User: Which surface of the target does this nanobody cover? The target is the hydrogenase maturation factor HypA from a Chloroflexota bacterium.

Target: MHELGIAQEMLKVALEYATKNNASHITQFSVAMSAAADESEESLKFHFEHVTRGTIAEGARVDITRVPVPVKCLECGNDFEWTPELIACPKCASPRIRALPQDEFKLTSIEVE

Starting nanobody: QVQLVETGGGLVQPGGSLKLSCAASGSTFSDLSVGWYRQAPGKQRELVATMTSDGIIISEDSVKGRFTISRDNAKNTVYLQMNSLKPEDTAVYYCNAFGLGRSGLNYWGQGTQVTVSS

Here is the predicted structure of the unmutated complex.
């Protein structure tokens, strides 16, 4: 249900902008997905295929990019980008890090015709 | 009341690059969608690329991978970096700023000519 609601909201926004710009079809969605997100890309793509049926976005490609999490080290204050491969701050080796605000999913662009 | 001024158009060879700029005066871009349309002779004006106030990019499929829109809200300026230009890109390019919904917030620039020819 979480992914369905995300796909519905992204579609709503995309349709509003496509219509305002007189587009006939939406051909692609580009989505940034947090490297910390537990959801699969396949699950999100499945929900997009479902919610776009019967709209000008039906059949659109969904391009998903995993993006690093912005974090701050609680020991030395270093700001860096976290990915699952990192186990500690690259400056001071402390495991004490704090995630900074980041959307789990973000619509970054649409392509239209 | 917002006034939009485009610069950066010109004559360029196929495969070349241009960067268009659109500066706003009178108010700020920060709450508006801003972007670019173009009109070739004898054709209707068409979308090139627009960026929403939230940073979402809407672009025409035909310019995918060749044109990049960006904005600098501190300078009230939107840019269009145009690479790998083709003769088919020849048109007058218009800056546009608008709000969602039916408000009086829909502004157009005067246009800048881009000509791609050998």
């Amino acid at each position: 249900m979480h992914e369905l609601g995300i796909a519905q909201e992204m579609l709503k926004v995309a349709l509003e902008y496509a219509t305002k710009n007189n587009a006939s079809h939406i051909t692609q969605f580009s989505v940034a997905m947090s490297a910390a997100a537990d959801e699969s890309e396949e699950s999100l793509k499945f929900h997009f295929e479902h919610v776009t049926r019967g709209t000008i976005a039906e059949g659109a490609r969904v391009d998903i990019t995993r993006v690093p999490v912005p974090v701050k080290c609680l020991e030395c204050g270093n700001d860096f980008e976290w990915t699952p491969e990192l186990i500690a701050c690259p400056k001071c080796a402390s495991p004490r890090i704090r995630a900074l605000p980041q959307d789990e999913f973000k619509l970054t662009s649409i392509e239209v015709e | 009341q917002v006034q939009l001024v485009e610069t950066g158009g010109g004559l360029v060879q196929p495969g070349g690059s241009l960067k268009l700029s659109c500066a706003a005066s009178g108010s700020t871009f920060s709450d508006l969608s801003v972007g670019w349309y173009r009109q070739a002779p004898g054709k209707q004006r068409e979308l090139v690329a627009t960026m929403t106030s939230d940073g979402i990019i809407i672009s025409e499929d035909s310019v995918k991978g060749r044109f990049t829109i960006s904005r600098d809200n501190a300078k009230n300026t939107v840019y269009l970096q145009m690479n790998s230009l083709k003769p088919e890109d020849t048109a007058v390019y218009y800056c546009n700023a608008f709000g969602l919904g039916r408000s009086g917030l829909n502004y157009w620039g005067q246009g800048t000519q881009v000509t791609v020819s050998s």

Advisor: It covers one face of a helix, around Tyr17, Lys20 and Asn21, and the neighbouring strands, chiefly Leu107 to Glu113. The binder's CDR2 pairs backbone to backbone with that stretch, while CDR3 and framework residues meet the helix. Numbering is sequential along each chain, with no antibody scheme. All structures and binding effects here are computed, not measured.

User: Would replacing the starting design with the Leu32→Asp candidate improve predicted binding?

Advisor: No, it's a large predicted setback. Leu32 in the binder's CDR1 has no stable target contact, yet with aspartate the complex cannot be placed reliably. Leucine may support the loop's shape.

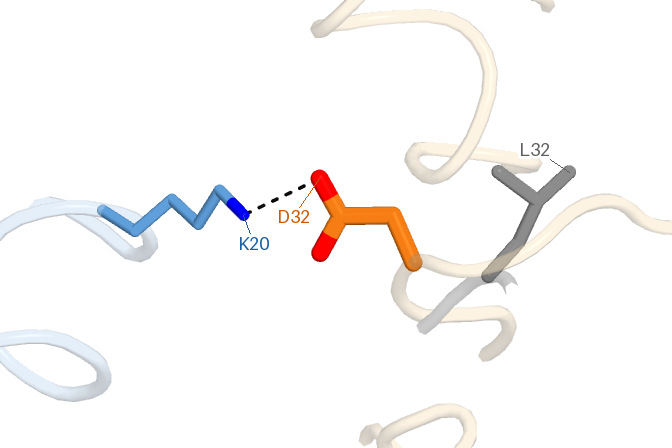
Leu32→Asp near target Lys20, with the old side chain gray, the new one orange and target residues blue. Throughout, dashed lines are the polar contacts of just the one model drawn; the text follows the consensus of the predictions, so the two can differ.

User: Judge Gly99→Asp: does predicted binding drop?

Advisor: Yes, it drops. Neither residue at this CDR3 position keeps a lasting hold on the target, so contacts don't explain it. The loop may need glycine's flexibility.

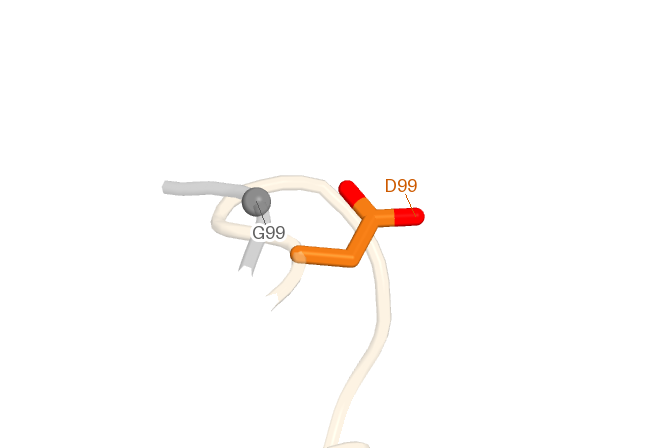
Gly99→Asp, with no target residue close enough to draw.

User: Is Ile56→Val expected to make a weaker binder?

Advisor: Yes, much weaker. Ile56 in CDR2 rests against the target's Leu107, and the valine version has no dependable pose. Being one carbon shorter, valine may fall short of that hydrophobic partner.

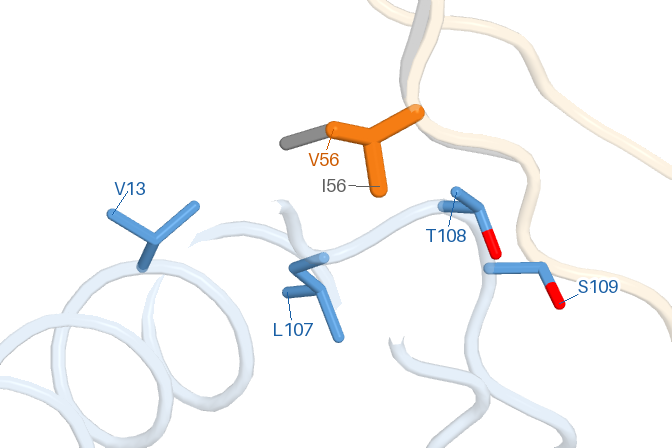
Ile56→Val overlaid on the earlier pose, near target Val13, Leu107, Thr108 and Ser109.

User: Would Thr52→Asp improve on the working design?

Advisor: No, it's a predicted setback. Thr52 in CDR2 lies against the target's Tyr17, and with aspartate the placement becomes uncertain. A carboxylate probably makes a poor neighbour for that ring.

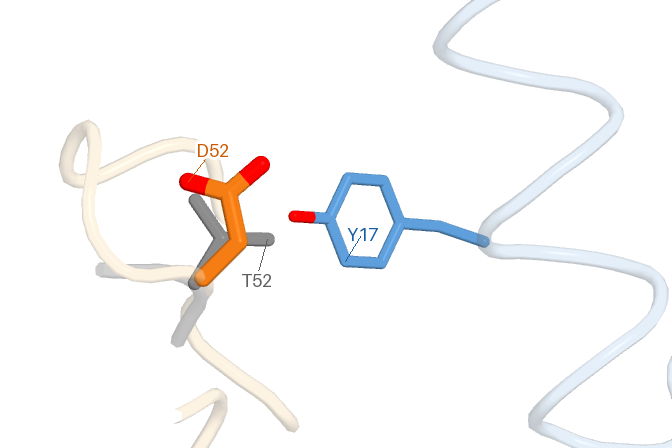
Thr52→Asp overlaid on the earlier pose, beside target Tyr17.

User: Does computed binding fall with Ser33→Thr/Asp54→Glu?

Advisor: Yes, sharply. Ser33 in CDR1 only grazes the target's Tyr17, as Asp54 in CDR2 does its Lys106. Each swap adds one carbon, and together they leave no convincing pose. Neither can be blamed individually.

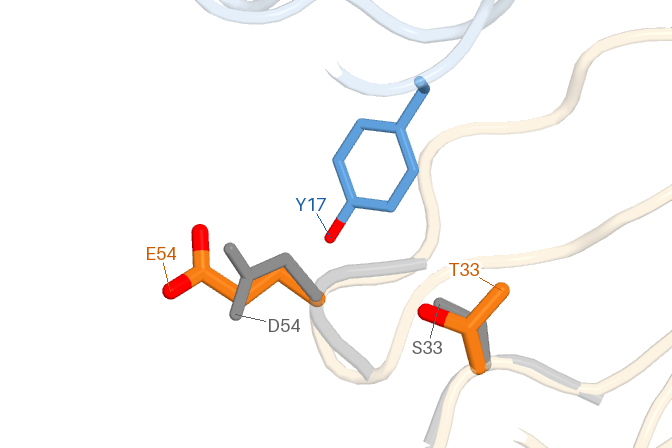
Ser33→Thr/Asp54→Glu overlaid on the earlier pose, with target Tyr17.

User: Could you tell me whether Thr52→Lys weakens the binder?

Advisor: Yes, it's predicted to be far weaker. Threonine's packing against target Tyr17 gives way to an unresolved binding mode. Since both charges fare poorly here, the position seems to suit a compact, neutral residue.

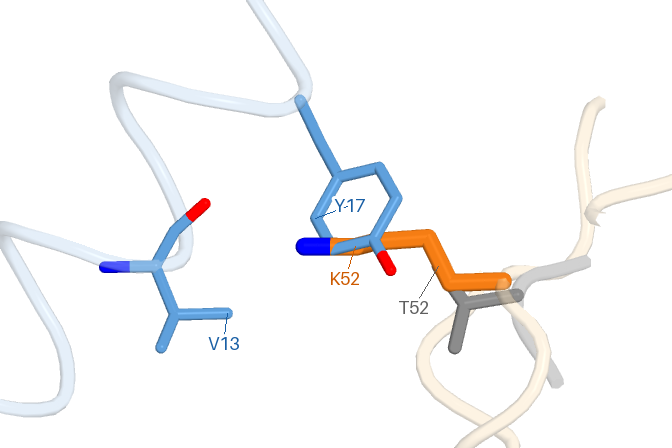
Thr52→Lys overlaid on the earlier pose, near target Val13 and Tyr17.

User: Would the Ile58→Phe candidate be an improvement?

Advisor: No, a major setback in the predictions. Ile58 in CDR2 bridges the target's helix and strand, touching Tyr17, Ile110 and Val112. With phenylalanine no trustworthy pose emerges, suggesting that a rigid ring is too bulky for this hydrophobic groove.

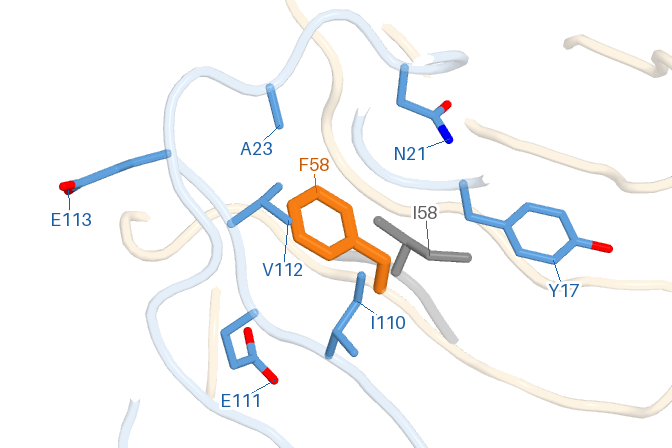
Ile58→Phe overlaid on the earlier pose, among target residues including Tyr17, Ile110 and Val112.

User: Judge Thr52→Lys/Ser59→Thr: does binding drop?

Advisor: Yes, predicted binding drops steeply. Ser59 in CDR2 makes backbone hydrogen bonds with target Ile110 and Val112, plus a hydrogen bond to Glu111. The candidate cannot be positioned with confidence, but Lys52 alone already does that, so we learn little about Thr59.

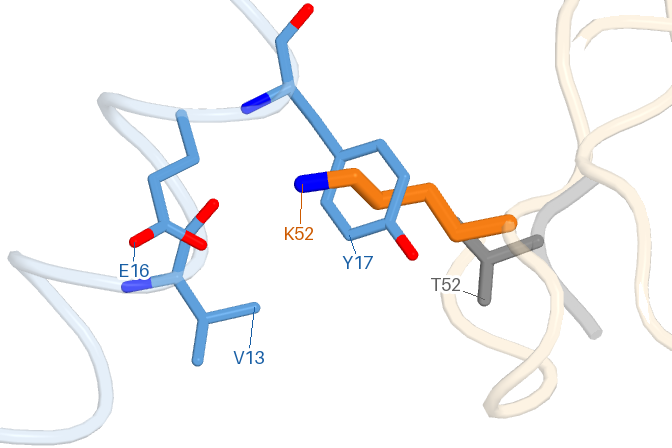
Thr52→Lys overlaid on the earlier pose, near target Val13, Glu16 and Tyr17.

User: Does Ile57→Trp/Phe98→Glu make a weaker binder?

Advisor: Yes, a far weaker one is predicted, with no settled pose. Ile57 in CDR2 pairs its backbone with target Thr108 and Ile110 and leans on Ser109, while Phe98 in CDR3 lies against Lys20. Tryptophan's bulk, the lost phenyl ring, or both could be responsible.

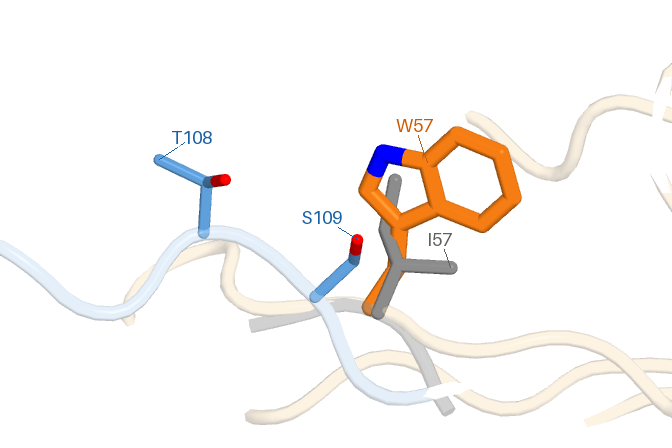
Ile57→Trp overlaid on the earlier pose, beside target Thr108 and Ser109.

User: Would trading the working design for Ser59→Phe help?

Advisor: No, it's a lateral change in predicted binding. Phenylalanine keeps the backbone bonds to target Ile110 and Val112 but forfeits the hydrogen bond to Glu111. The binder's Asp61 gains packing against Glu111 and loses its bond to Thr27. Backbone pairing needs no particular side chain, which may explain the tolerance. Ser59 stays.

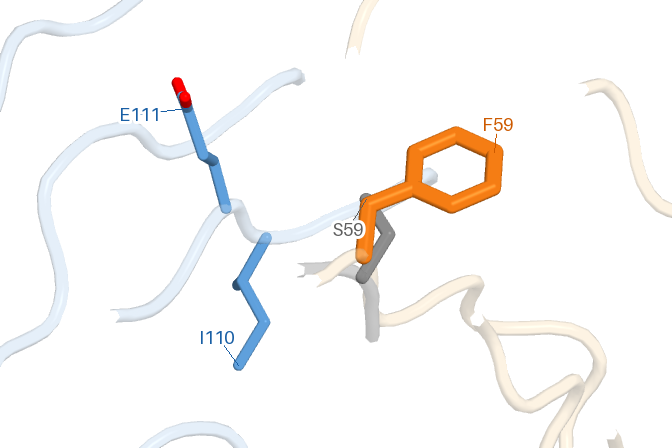
Ser59→Phe beside target Ile110 and Glu111.

User: Does modelled binding decline with Ser33→Thr/Ile57→Asp?

Advisor: Yes, greatly, and the pose is uncertain. Aspartate removes the hydrophobic side chain lying on target Ser109 and generally favors strands less than isoleucine does. But Thr33, replacing a serine that skims Tyr17, could also contribute.

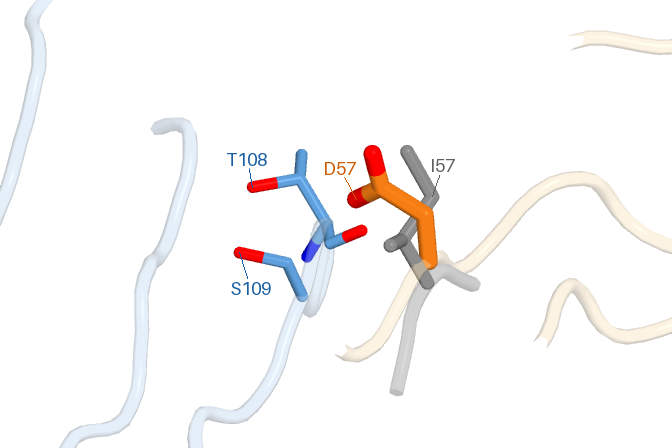
Ile57→Asp overlaid on the earlier pose, next to target Thr108 and Ser109.

User: I wonder whether Ile56→Ala weakens the binder.

Advisor: Yes, it's expected to be much weaker, with no reliable placement. Alanine removes most of the side chain that meets target Leu107. As with valine, insufficient reach is a plausible cause.

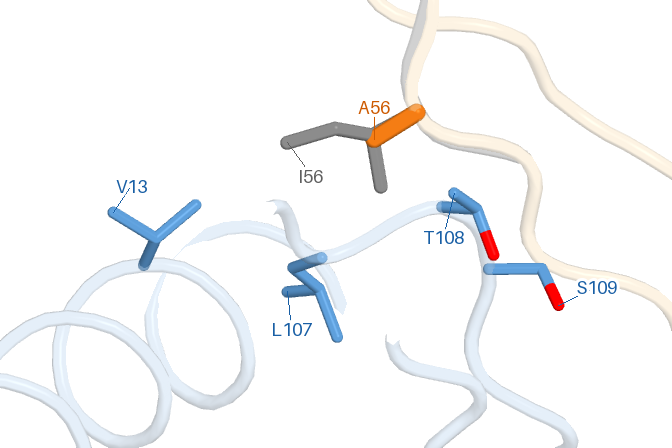
Ile56→Ala overlaid on the earlier pose, near target Val13, Leu107, Thr108 and Ser109.

User: Would Ser33→Ile improve our hit?

Advisor: No, it's a large computed setback. Serine just brushes target Tyr17, and isoleucine leaves the binding mode unresolved. There may be little room for a larger side chain.

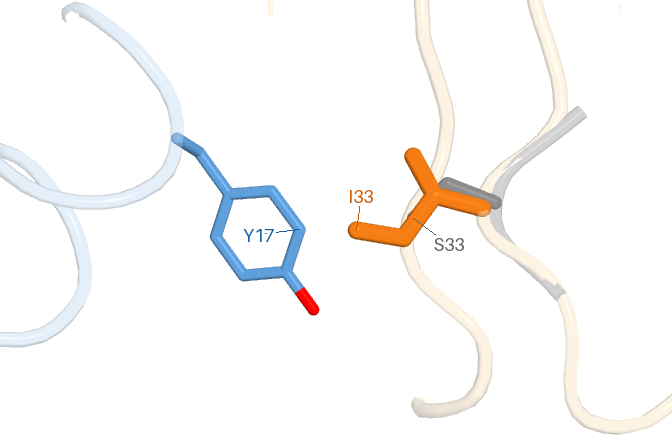
Ser33→Ile overlaid on the earlier pose, beside target Tyr17.

User: Judge Ile56→Leu: does predicted binding drop?

Advisor: No, it climbs substantially. Where isoleucine touches only target Leu107, leucine also reaches Tyr17, Thr108 and Ser109. The two are isomers, but leucine branches farther from the backbone, apparently putting its bulk where valine and alanine cannot. This candidate becomes the working design.

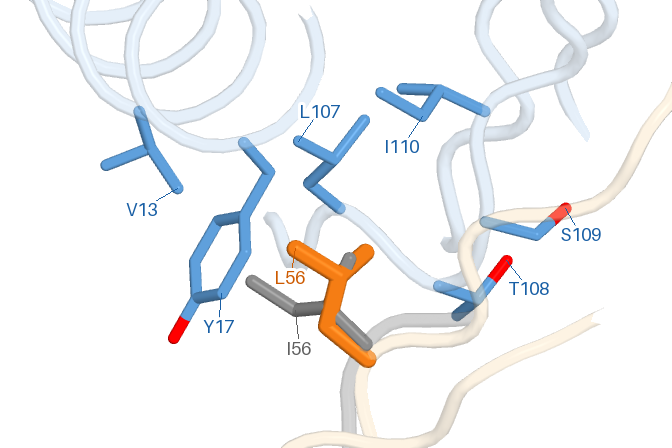
Ile56→Leu among target Val13, Tyr17 and Leu107 through Ile110.

User: Does adding Ser59→Arg/Ser103→Pro make a weaker binder?

Advisor: Not weaker; stronger, in fact, by prediction. Arg59 preserves the backbone bonds to target Ile110 and Val112, and replaces serine's hydrogen bond to Glu111 with packing and a salt bridge. Position 103 in CDR3 makes no persistent contact either way. The salt bridge is a likely contributor, but proline could help by stiffening the loop, and nothing separates the two. Both carry forward.

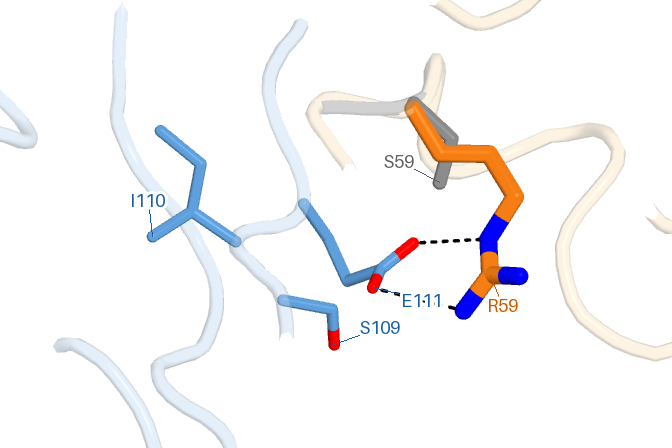
Ser59→Arg beside target Ser109, Ile110 and Glu111.

User: Would Ser33→Phe improve on that working design?

Advisor: No, it's a severe predicted setback. The ring does turn serine's glancing touch on target Tyr17 into packing, but binder Leu47 loses contact with target Asn21. Binder Asp61 and Lys64 also move away from like charges on target Glu113 and Arg61. The added bulk may shift the whole nanobody.

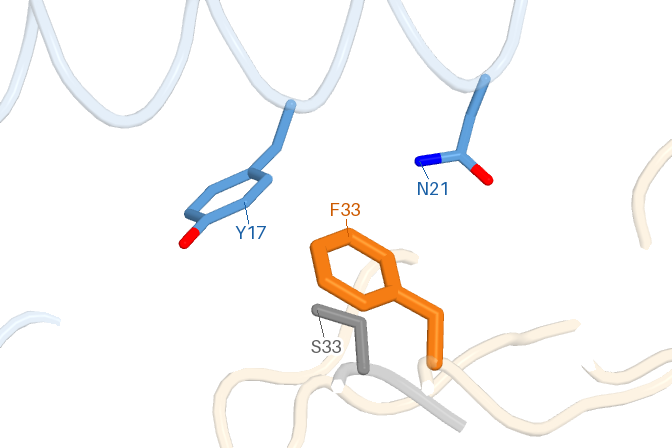
Ser33→Phe near target Tyr17 and Asn21.

User: Does binding drop with Leu100→Arg?

Advisor: Yes, it's predicted to drop. Leu100 in CDR3 nestles against target Glu16, Tyr17 and Lys20, whereas arginine makes just a hydrogen bond to Tyr17, with no salt bridge to Glu16. Nonpolar contact seems more useful here, even beside charged residues.

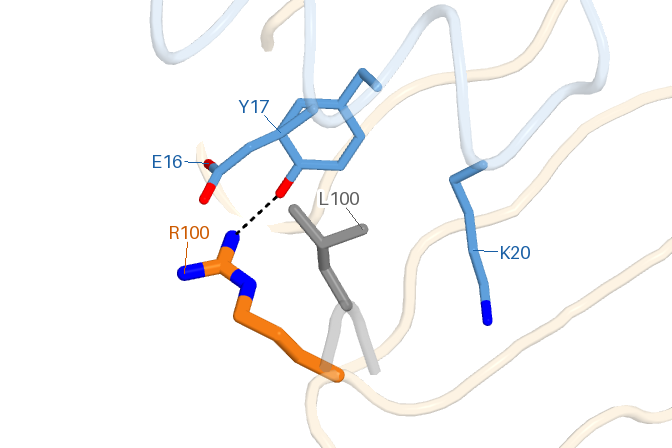
Leu100→Arg beside target Glu16, Tyr17 and Lys20.

User: Which design comes out best overall?

Advisor: The one carrying Ile56→Leu/Ser59→Arg/Ser103→Pro, with a confidently modelled interface and far better predicted binding than the start.

Final nanobody: QVQLVETGGGLVQPGGSLKLSCAASGSTFSDLSVGWYRQAPGKQRELVATMTSDGLIIREDSVKGRFTISRDNAKNTVYLQMNSLKPEDTAVYYCNAFGLGRPGLNYWGQGTQVTVSS

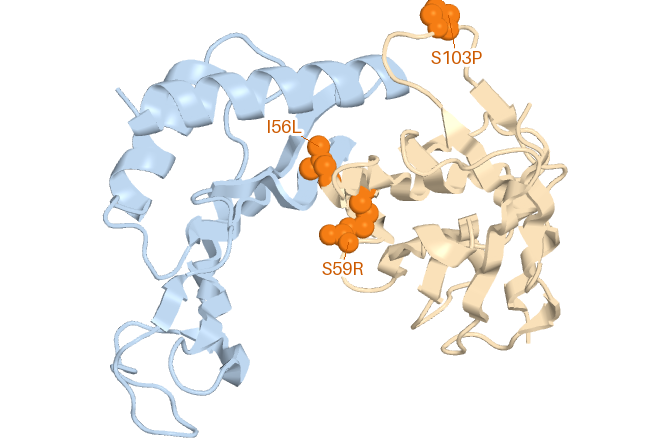
The final complex, with the target pale blue, the binder pale orange and the changed side chains as orange spheres.

User: What does this target want from a binder?

Advisor: The predictions favor a CDR2 whose residues 57 and 59 pair through their backbones with the target strand from Thr108 to Val112. Around that pairing, they favor leucine at 56 against target Leu107, Thr108 and Ser109, and isoleucine at 58 between Tyr17, Ile110 and Val112. Position 59 tolerates large side chains, and arginine complements target Glu111, though its gain is seen only alongside Pro103.

Against the target helix, the favored design has compact, neutral Thr52 on Tyr17, with hydrophobic Phe98 and Leu100 covering Tyr17 and Lys20. Its framework contributes too: Tyr37 and Leu47 meet target Asn21, while Asp61 and Lys64 hydrogen-bond to target Thr27 and Gln28.

The predictions argue against shortening binder residue 56, putting phenylalanine at 58, enlarging Ser33, or placing charge at 52 or 100. They also disfavor aspartate in place of Leu32 or Gly99, even though neither residue holds the target directly.